# Side-chain changes in a minibinder against a ribbon-helix-helix domain-containing protein

Target sequence: MKSPVVKRSIVVAGHKTSVSLEEAFWNGMKEISGLRNMTLSELVGEIDGARQQGNLSSAIRLFVLDYFKSRAMAAIQPDKVPAQ

Starting binder: MSIEEEIIEKAIERHWRKTEKAVRKYKKSKDPDERTEAELKLLLKILQAQEGAHKEIAREGRRNRLSRAVQRRILKKFFRRKGKMIEELLKEA

Predicted structure:
Amino acid sequence: MKSPVVKRSIVVAGHKTSVSLEEAFWNGMKEISGLRNMTLSELVGEIDGARQQGNLSSAIRLFVLDYFKSRAMAAIQPDKVPAQ
Amino acid sequence: MSIEEEIIEKAIERHWRKTEKAVRKYKKSKDPDERTEAELKLLLKILQAQEGAHKEIAREGRRNRLSRAVQRRILKKFFRRKGKMIEELLKEA
């Protein structure tokens, strides 16, 4: 199964940046930014500023995966969730 | 079967089919981009089932006058059992 990549222009640190992600990842970013009480651009900027490798779209995919993996693990083993 | 086991089995039955489909789709994904998206969808299904089980176990706990401690025990057993089922499915050839 392949989902189409959706391209958006995002302003990061005063510059327009093109980000291409599948819809599921855009939805994940929207949920995370909402929970953190920040805009999508602010969240993208945070990921970009912490990025050590690759292109921004790849960094965002990994960030979204890590976020939901941590949530799923916390729910499975609430007594043994490591501090992060 | 005890009431605790009945609640656990009912919750598993209600949520397992969609989780199983997501695991199998993830296992079939060969392309890196397809696999990354399939992994996210699997994680989302796992979280959806967890939320549904939380609500169902709370409802059944009230209906059966179970203490919060018993409800937590039921929830822990549900998560542990489902985790094992996912792990075993991932190991299948």

All structures here are computed rather than measured, so every effect on binding is a prediction.

## 1. Mutant L47I, F79V, A93Q

In the starting binder, L47 on helix 2 packs against target F68, R71 and A72, and F79 on helix 3 against target A75 and I76. Terminal A93 makes no steady contact.

The predicted outcome is a gain of affinity, and this mutant becomes the working design. I47 keeps all three partners, V79 keeps target I76, and Q93 stays free. Binder E51 gains a salt bridge with target R71, which may contribute, although no single change can be credited.

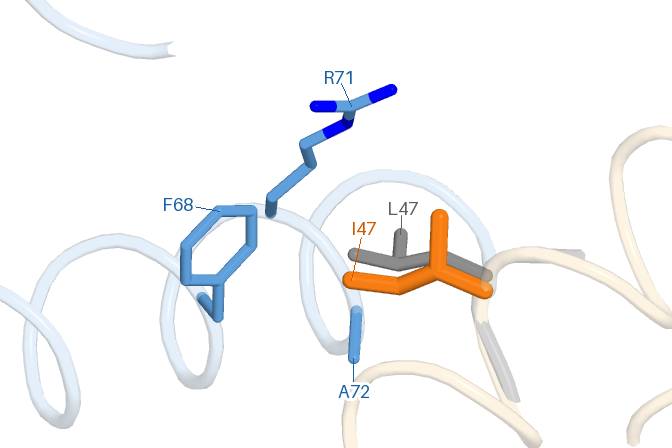
L47I beside target F68, R71 and A72, with the old side chain gray, the new one orange and target residues blue. The close-ups each come from a single predicted structure, whose polar contacts are dashed; only those that persist from model to model count as bonds in the text.

## 2. Mutant E34R, I46F, Q50M

All three positions lie on helix 2. E34 hydrogen-bonds to the backbone of target M1 and touches M1 and K2, I46 grazes target A72, and Q50 rests on target A75.

The prediction makes this mutant a heavy loser for binding, and it is dropped. No reliable complex emerges. An arginine near target K2 could be repelled, or the phenylalanine could crowd the target helix.

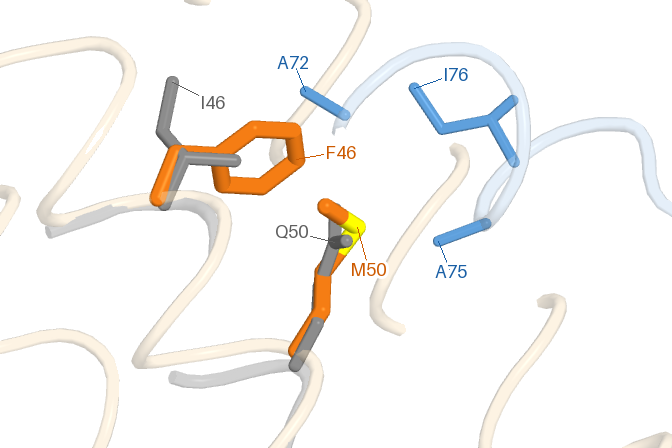
Q50M and I46F overlaid on the earlier pose, near target A72, A75 and I76.

## 3. Mutant E37D, L44Y

On helix 2, E37 hydrogen-bonds to target S3 and packs against target F25 and the like-charged E22. L44 contacts target F68.

These changes probably leave the binder holding the target far less tightly in the model, and neither is kept. The placement becomes uncertain. Aspartate retains the negative charge with less reach, while tyrosine may be too bulky beside target F68.

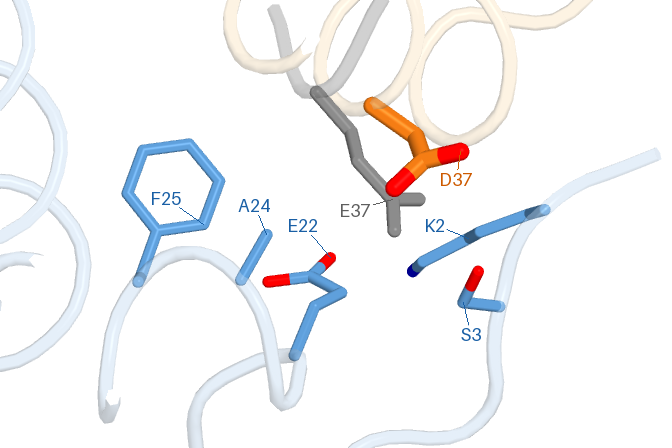
E37D overlaid on the earlier pose, near target S3, E22 and F25.

## 4. Mutant L43D, K76M

L43 on helix 2 lies against target F68 and K69. K76 on helix 3 touches target P78 and forms a salt bridge with target D79.

The predicted outcome is a large loss of affinity, so the working design stands. With no dependable pose, the cause is open: aspartate may be costly to bury against an aromatic ring, and methionine cannot form the salt bridge.

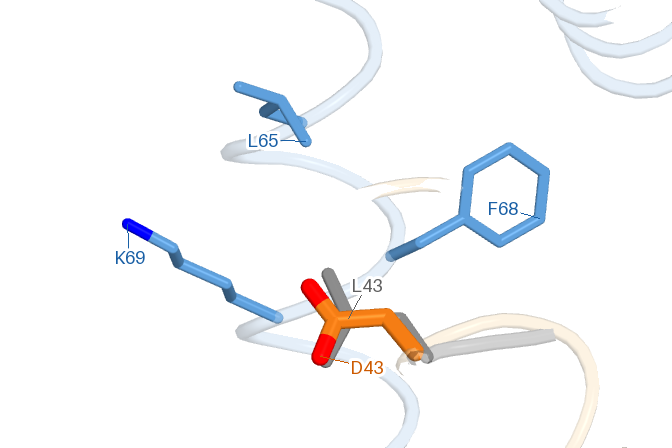
L43D overlaid on the earlier pose, near target L65, F68 and K69.

## 5. Mutant T36N, E39D, L44Y

Along helix 2, T36 contacts target F25 and L65, E39 touches target L65 and pairs with target K69, and L44 meets target F68.

This combination is predicted to be a major setback for binding and is discarded. It docks in no convincing way. L44Y recurs from mutant 3, casting suspicion on tyrosine, but the shorter D39 and polar N36 could also matter.

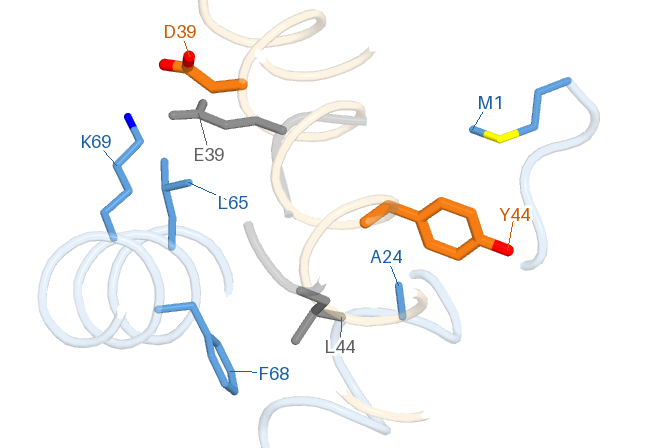
E39D and L44Y with target L65, F68 and K69.

## 6. Mutant E37V, K82H

Binder E37 hydrogen-bonds to target S3 and packs against target F25 and the acidic E22. K82 on helix 3 has no lasting contact.

The modelled binder probably holds the target more tightly, and both changes enter the working design. V37 packs against target S3, E22 and F25, while H82 stays free. Removing a negative charge beside target E22 plausibly outweighs the lost hydrogen bonds, though E37V is not tested alone. Binder E34 also releases target M1, and binder T36 releases target L65.

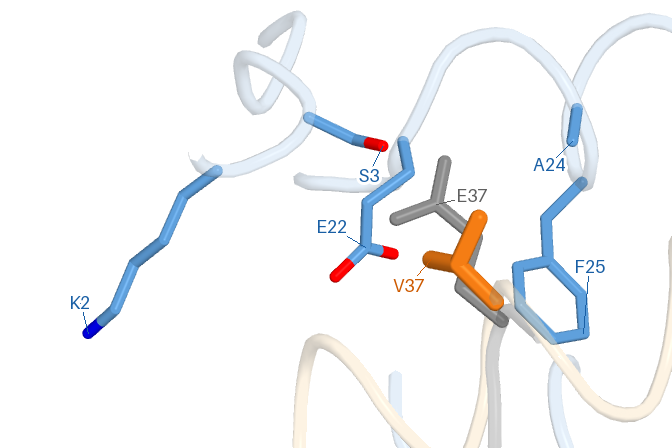
E37V with target S3, E22 and F25.

## 7. Mutant H15F, G83K

Neither H15 on helix 1 nor G83 on helix 3 touches the target consistently.

The predicted outcome is essentially no change in affinity, and the pair is not adopted. F15 remains away from the target. K83 reaches target I76, but this peripheral contact apparently adds little.

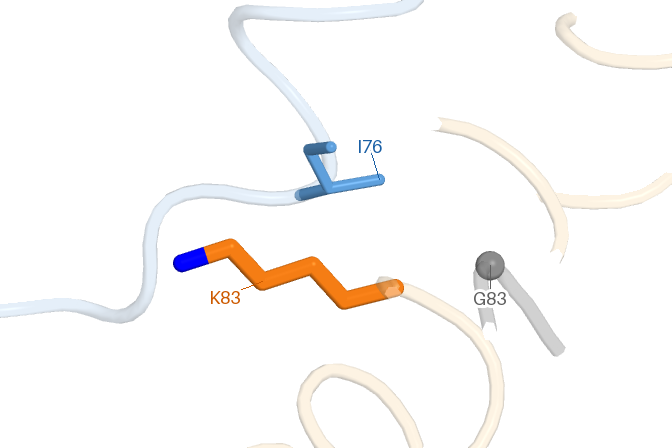
G83K near target I76, with the old binder overlaid on the new pose.

## 8. Mutant I8V, K41N

I8 on helix 1 is outside the interface, and K41 on helix 2 only brushes target S3 and A24.

The prediction marks this pair as a winner for binding, and it is carried forward. V8 makes no contact and N41 merely grazes target A24, so their own contacts do not explain the gain. Elsewhere, binder L43 and I46 now pack against target A72, and binder R72 hydrogen-bonds to the backbone of target V81, suggesting a subtle reseating.

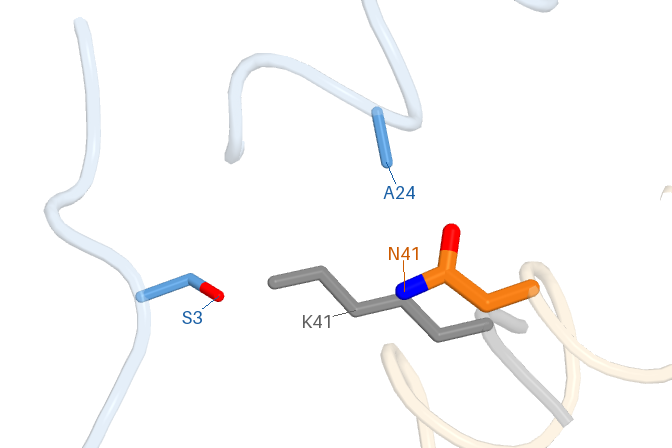
K41N with target S3 and A24.

## 9. Mutant L43D, I46S

On helix 2, L43 now contacts target F68, K69 and A72, and I46 shares target A72.

The changes are expected to leave the binder attached far less tightly, and both are rejected. The pose shifts, with D43 against target L65 and S46 out of contact. A charge and a small polar group probably suit this largely nonpolar patch poorly.

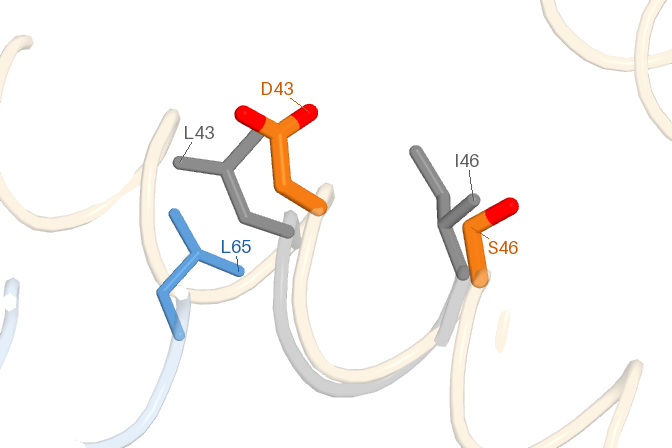
L43D and I46S with target L65, the old binder overlaid on the new pose.

## 10. Mutant V79L, I86F

On helix 3, V79 nestles among target I76, Q77, P78 and V81, while I86 lightly touches target I76.

Predicted affinity is about the same, and the working design is retained. L79 only skims target A75 and I76, as F86 does target I76. Binder L43 and I46 lose target A72, and binder R72 loses its hydrogen bond to target V81. A new hydrogen bond from binder Q50 to the backbone of target A72 may compensate.

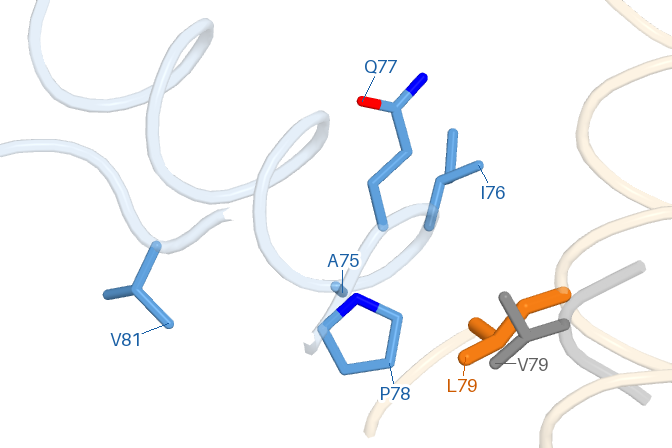
V79L with target I76, Q77, P78 and V81.

## 11. Mutant D31W, A69S, R72W

Loop residue D31 forms a salt bridge with target K2. On helix 3, A69 has no steady partner, while R72 hydrogen-bonds to the backbone of target V81 and P82 and touches P82 and A83.

The mutant is a predicted loser for binding by a wide margin and is set aside. W31 and S69 make no stable contact, and W72 lies against target residues I76 to P78 and V81. Helix 2 also loses packing on target A72 and A75. The new aromatic contacts apparently cannot replace the lost interactions.

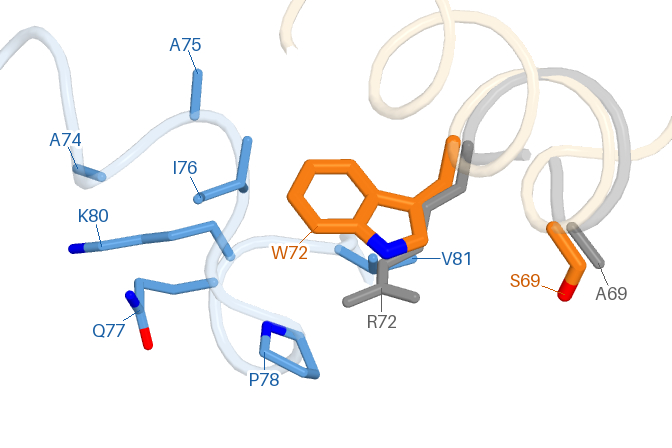
R72W and A69S near target I76, P78 and V81, the old binder overlaid on the new pose.

## 12. Mutant L43N, G83K

Binder L43 sits against target F68, K69 and A72, and G83 now just reaches target I76.

Binding is probably weaker according to the model, so neither change is kept. N43 retains leucine's partners and K83 packs against target I76, while binder D33 comes near the like-charged target E22. Since G83K appeared harmless in mutant 7, N43 is the likelier cause, perhaps because its amide is buried without a hydrogen-bond partner.

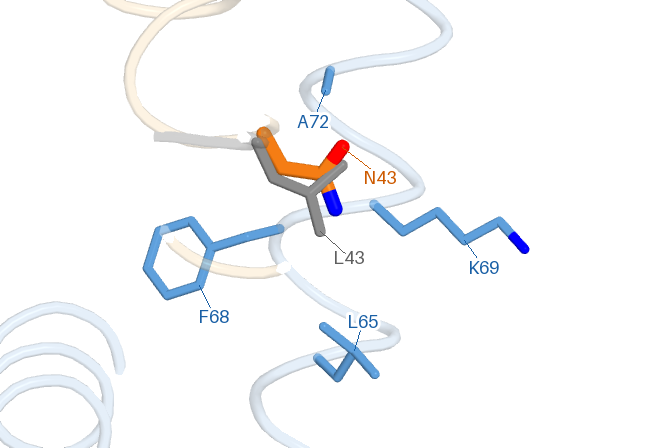
L43N with target F68, K69 and A72.

## 13. Mutant D31Y, R72I, L75V

Binder D31 pairs with target K2. On helix 3, R72 hydrogen-bonds to the backbone of target V81 and P82, and L75 packs against target V81.

The predicted outcome is a steep loss of affinity, and the working design is unchanged. None of the new residues holds a contact, and binder K76 also loses target V81. As in mutant 11, polar links at both ends of the interface disappear together, which probably loosens the complex.

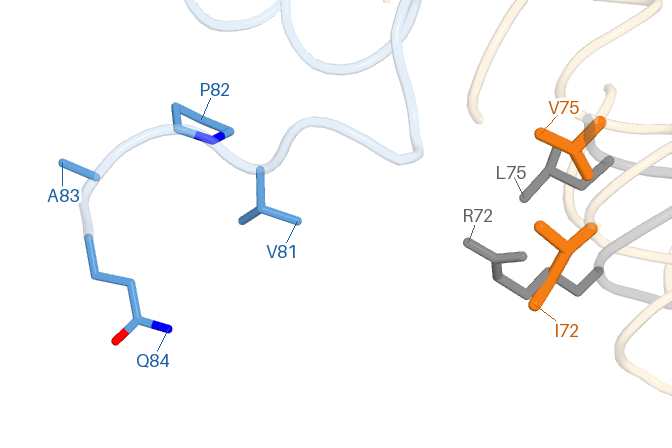
R72I and L75V with target V81, P82 and A83.

## 14. Mutant L43F, I46N

Binder L43 contacts target F68, K69 and A72, with I46 also against target A72.

The prediction rates this pair as strongly unfavorable for binding, and it is dropped. No trustworthy pose is found. Phenylalanine may overfill the space between the helices, or asparagine may suit the methyl group of target A72 poorly.

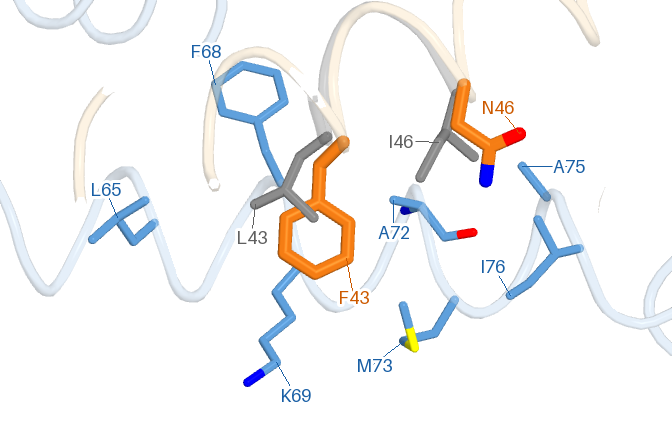
L43F and I46N overlaid on the earlier pose, near target F68, K69 and A72.

## 15. Mutant E51V, R72M, R80D

E51 on helix 2 forms a salt bridge with target R71. On helix 3, R72 hydrogen-bonds to the target's C-terminal backbone, and R80 touches target P78.

The binder is expected to hold the target much less tightly, and the changes are discarded. Its position is unresolved. Valine and methionine cannot reproduce the salt bridge and hydrogen bonds, which may explain the result, though D80 could contribute.

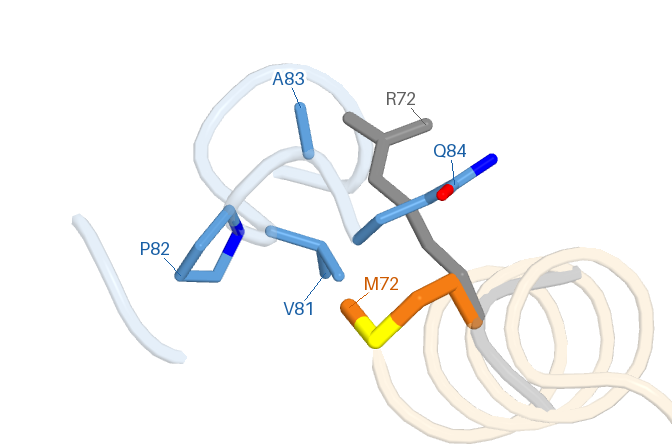
R72M overlaid on the earlier pose, near target V81, P82 and A83.

## 16. Mutant I3L, T36L, L43S

I3 on helix 1 is clear of the target. On helix 2, T36 touches target F25, and L43 meets target F68, K69 and A72.

The predicted outcome is no appreciable change in affinity, and the working design stays. L3 remains free, L36 keeps target F25, and S43 keeps only target F68. Binder V37 regains contact with target F25. Serine may be small enough to avoid the burial cost proposed for asparagine, or better packing around target F25 may offset a loss.

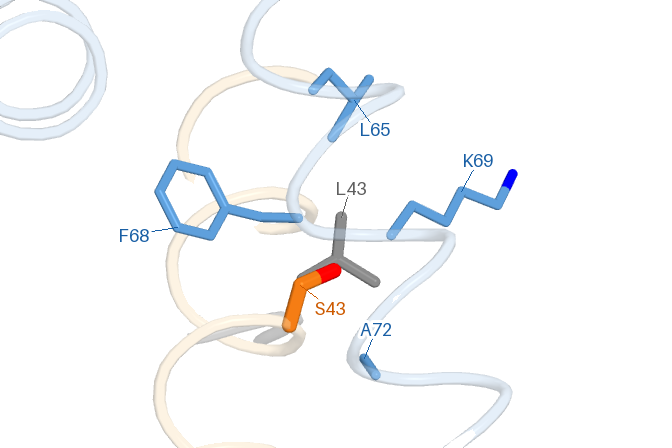
L43S with target F68, K69 and A72.

## 17. Mutant L43I, I47W

Binder L43 and I47, a helical turn apart, share target F68 and A72. L43 also touches target K69, and I47 target R71.

This mutant is a heavy predicted loser for binding and is not kept. The model cannot place it with confidence. Tryptophan is probably too large for a site that accepts leucine and isoleucine, although the altered branching at position 43 may also interfere.

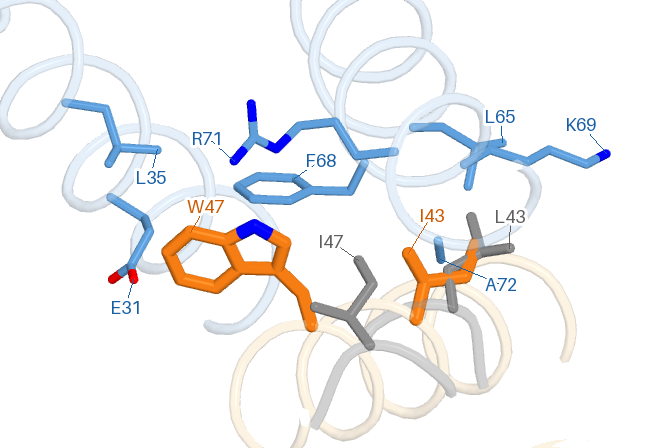
I47W and L43I with target F68, K69, R71 and A72.

## 18. Mutant E39Q, L40E, I47T

On helix 2, E39 touches target L65, L40 sits among target A24, F25, V64, L65 and F68, and I47 contacts target F68, R71 and A72.

These changes probably leave the modelled binder far less tightly bound, and all are rejected. No credible complex forms. A glutamate in the hydrophobic pocket is the most plausible cause, with threonine possibly weakening the neighboring packing.

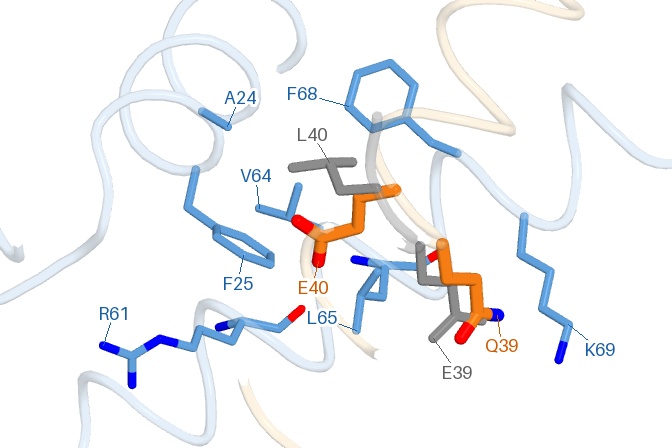
L40E and E39Q overlaid on the earlier pose, near target F25, V64, L65 and F68.

## The best design

Mutant 8 is the best overall, carrying I8V, E37V, K41N, L47I, F79V, K82H and A93Q. It is predicted to bind far better than the starting binder, with a confidently modelled interface.

Final sequence: MSIEEEIVEKAIERHWRKTEKAVRKYKKSKDPDERTVAELNLLLKIIQAQEGAHKEIAREGRRNRLSRAVQRRILKKFVRRHGKMIEELLKEQ

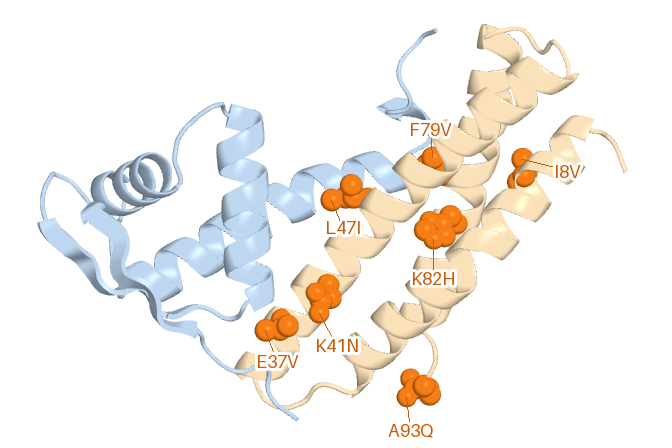
The final complex, with the target pale blue, the binder pale orange and side chains that differ from the start as orange spheres.

## What the target wants from a binder

The predictions favor medium-sized aliphatic side chains along helix 2: binder L40 in the pocket formed by target A24, F25, V64, L65 and F68, and binder L43, L44, I46 and I47 along target F68 to A72. Position 43 also tolerates serine in one combination. Beside target E22, an uncharged valine at binder position 37 appears preferable to an acid.

Around this core, the predictions favor keeping binder D31 paired with target K2, binder E51 with target R71, and binder R72 hydrogen-bonded to the backbone of target V81 and P82. Binder L75 and V79 add nonpolar packing against the target's C-terminal stretch, with leucine also acceptable at 79.

They disfavor acids at binder positions 40 and 43, asparagine at 43, aromatic bulk at 43, 44, 46 and 47, and removal of the flanking polar links. Because every mutant combines changes, these preferences remain inferences about individual positions.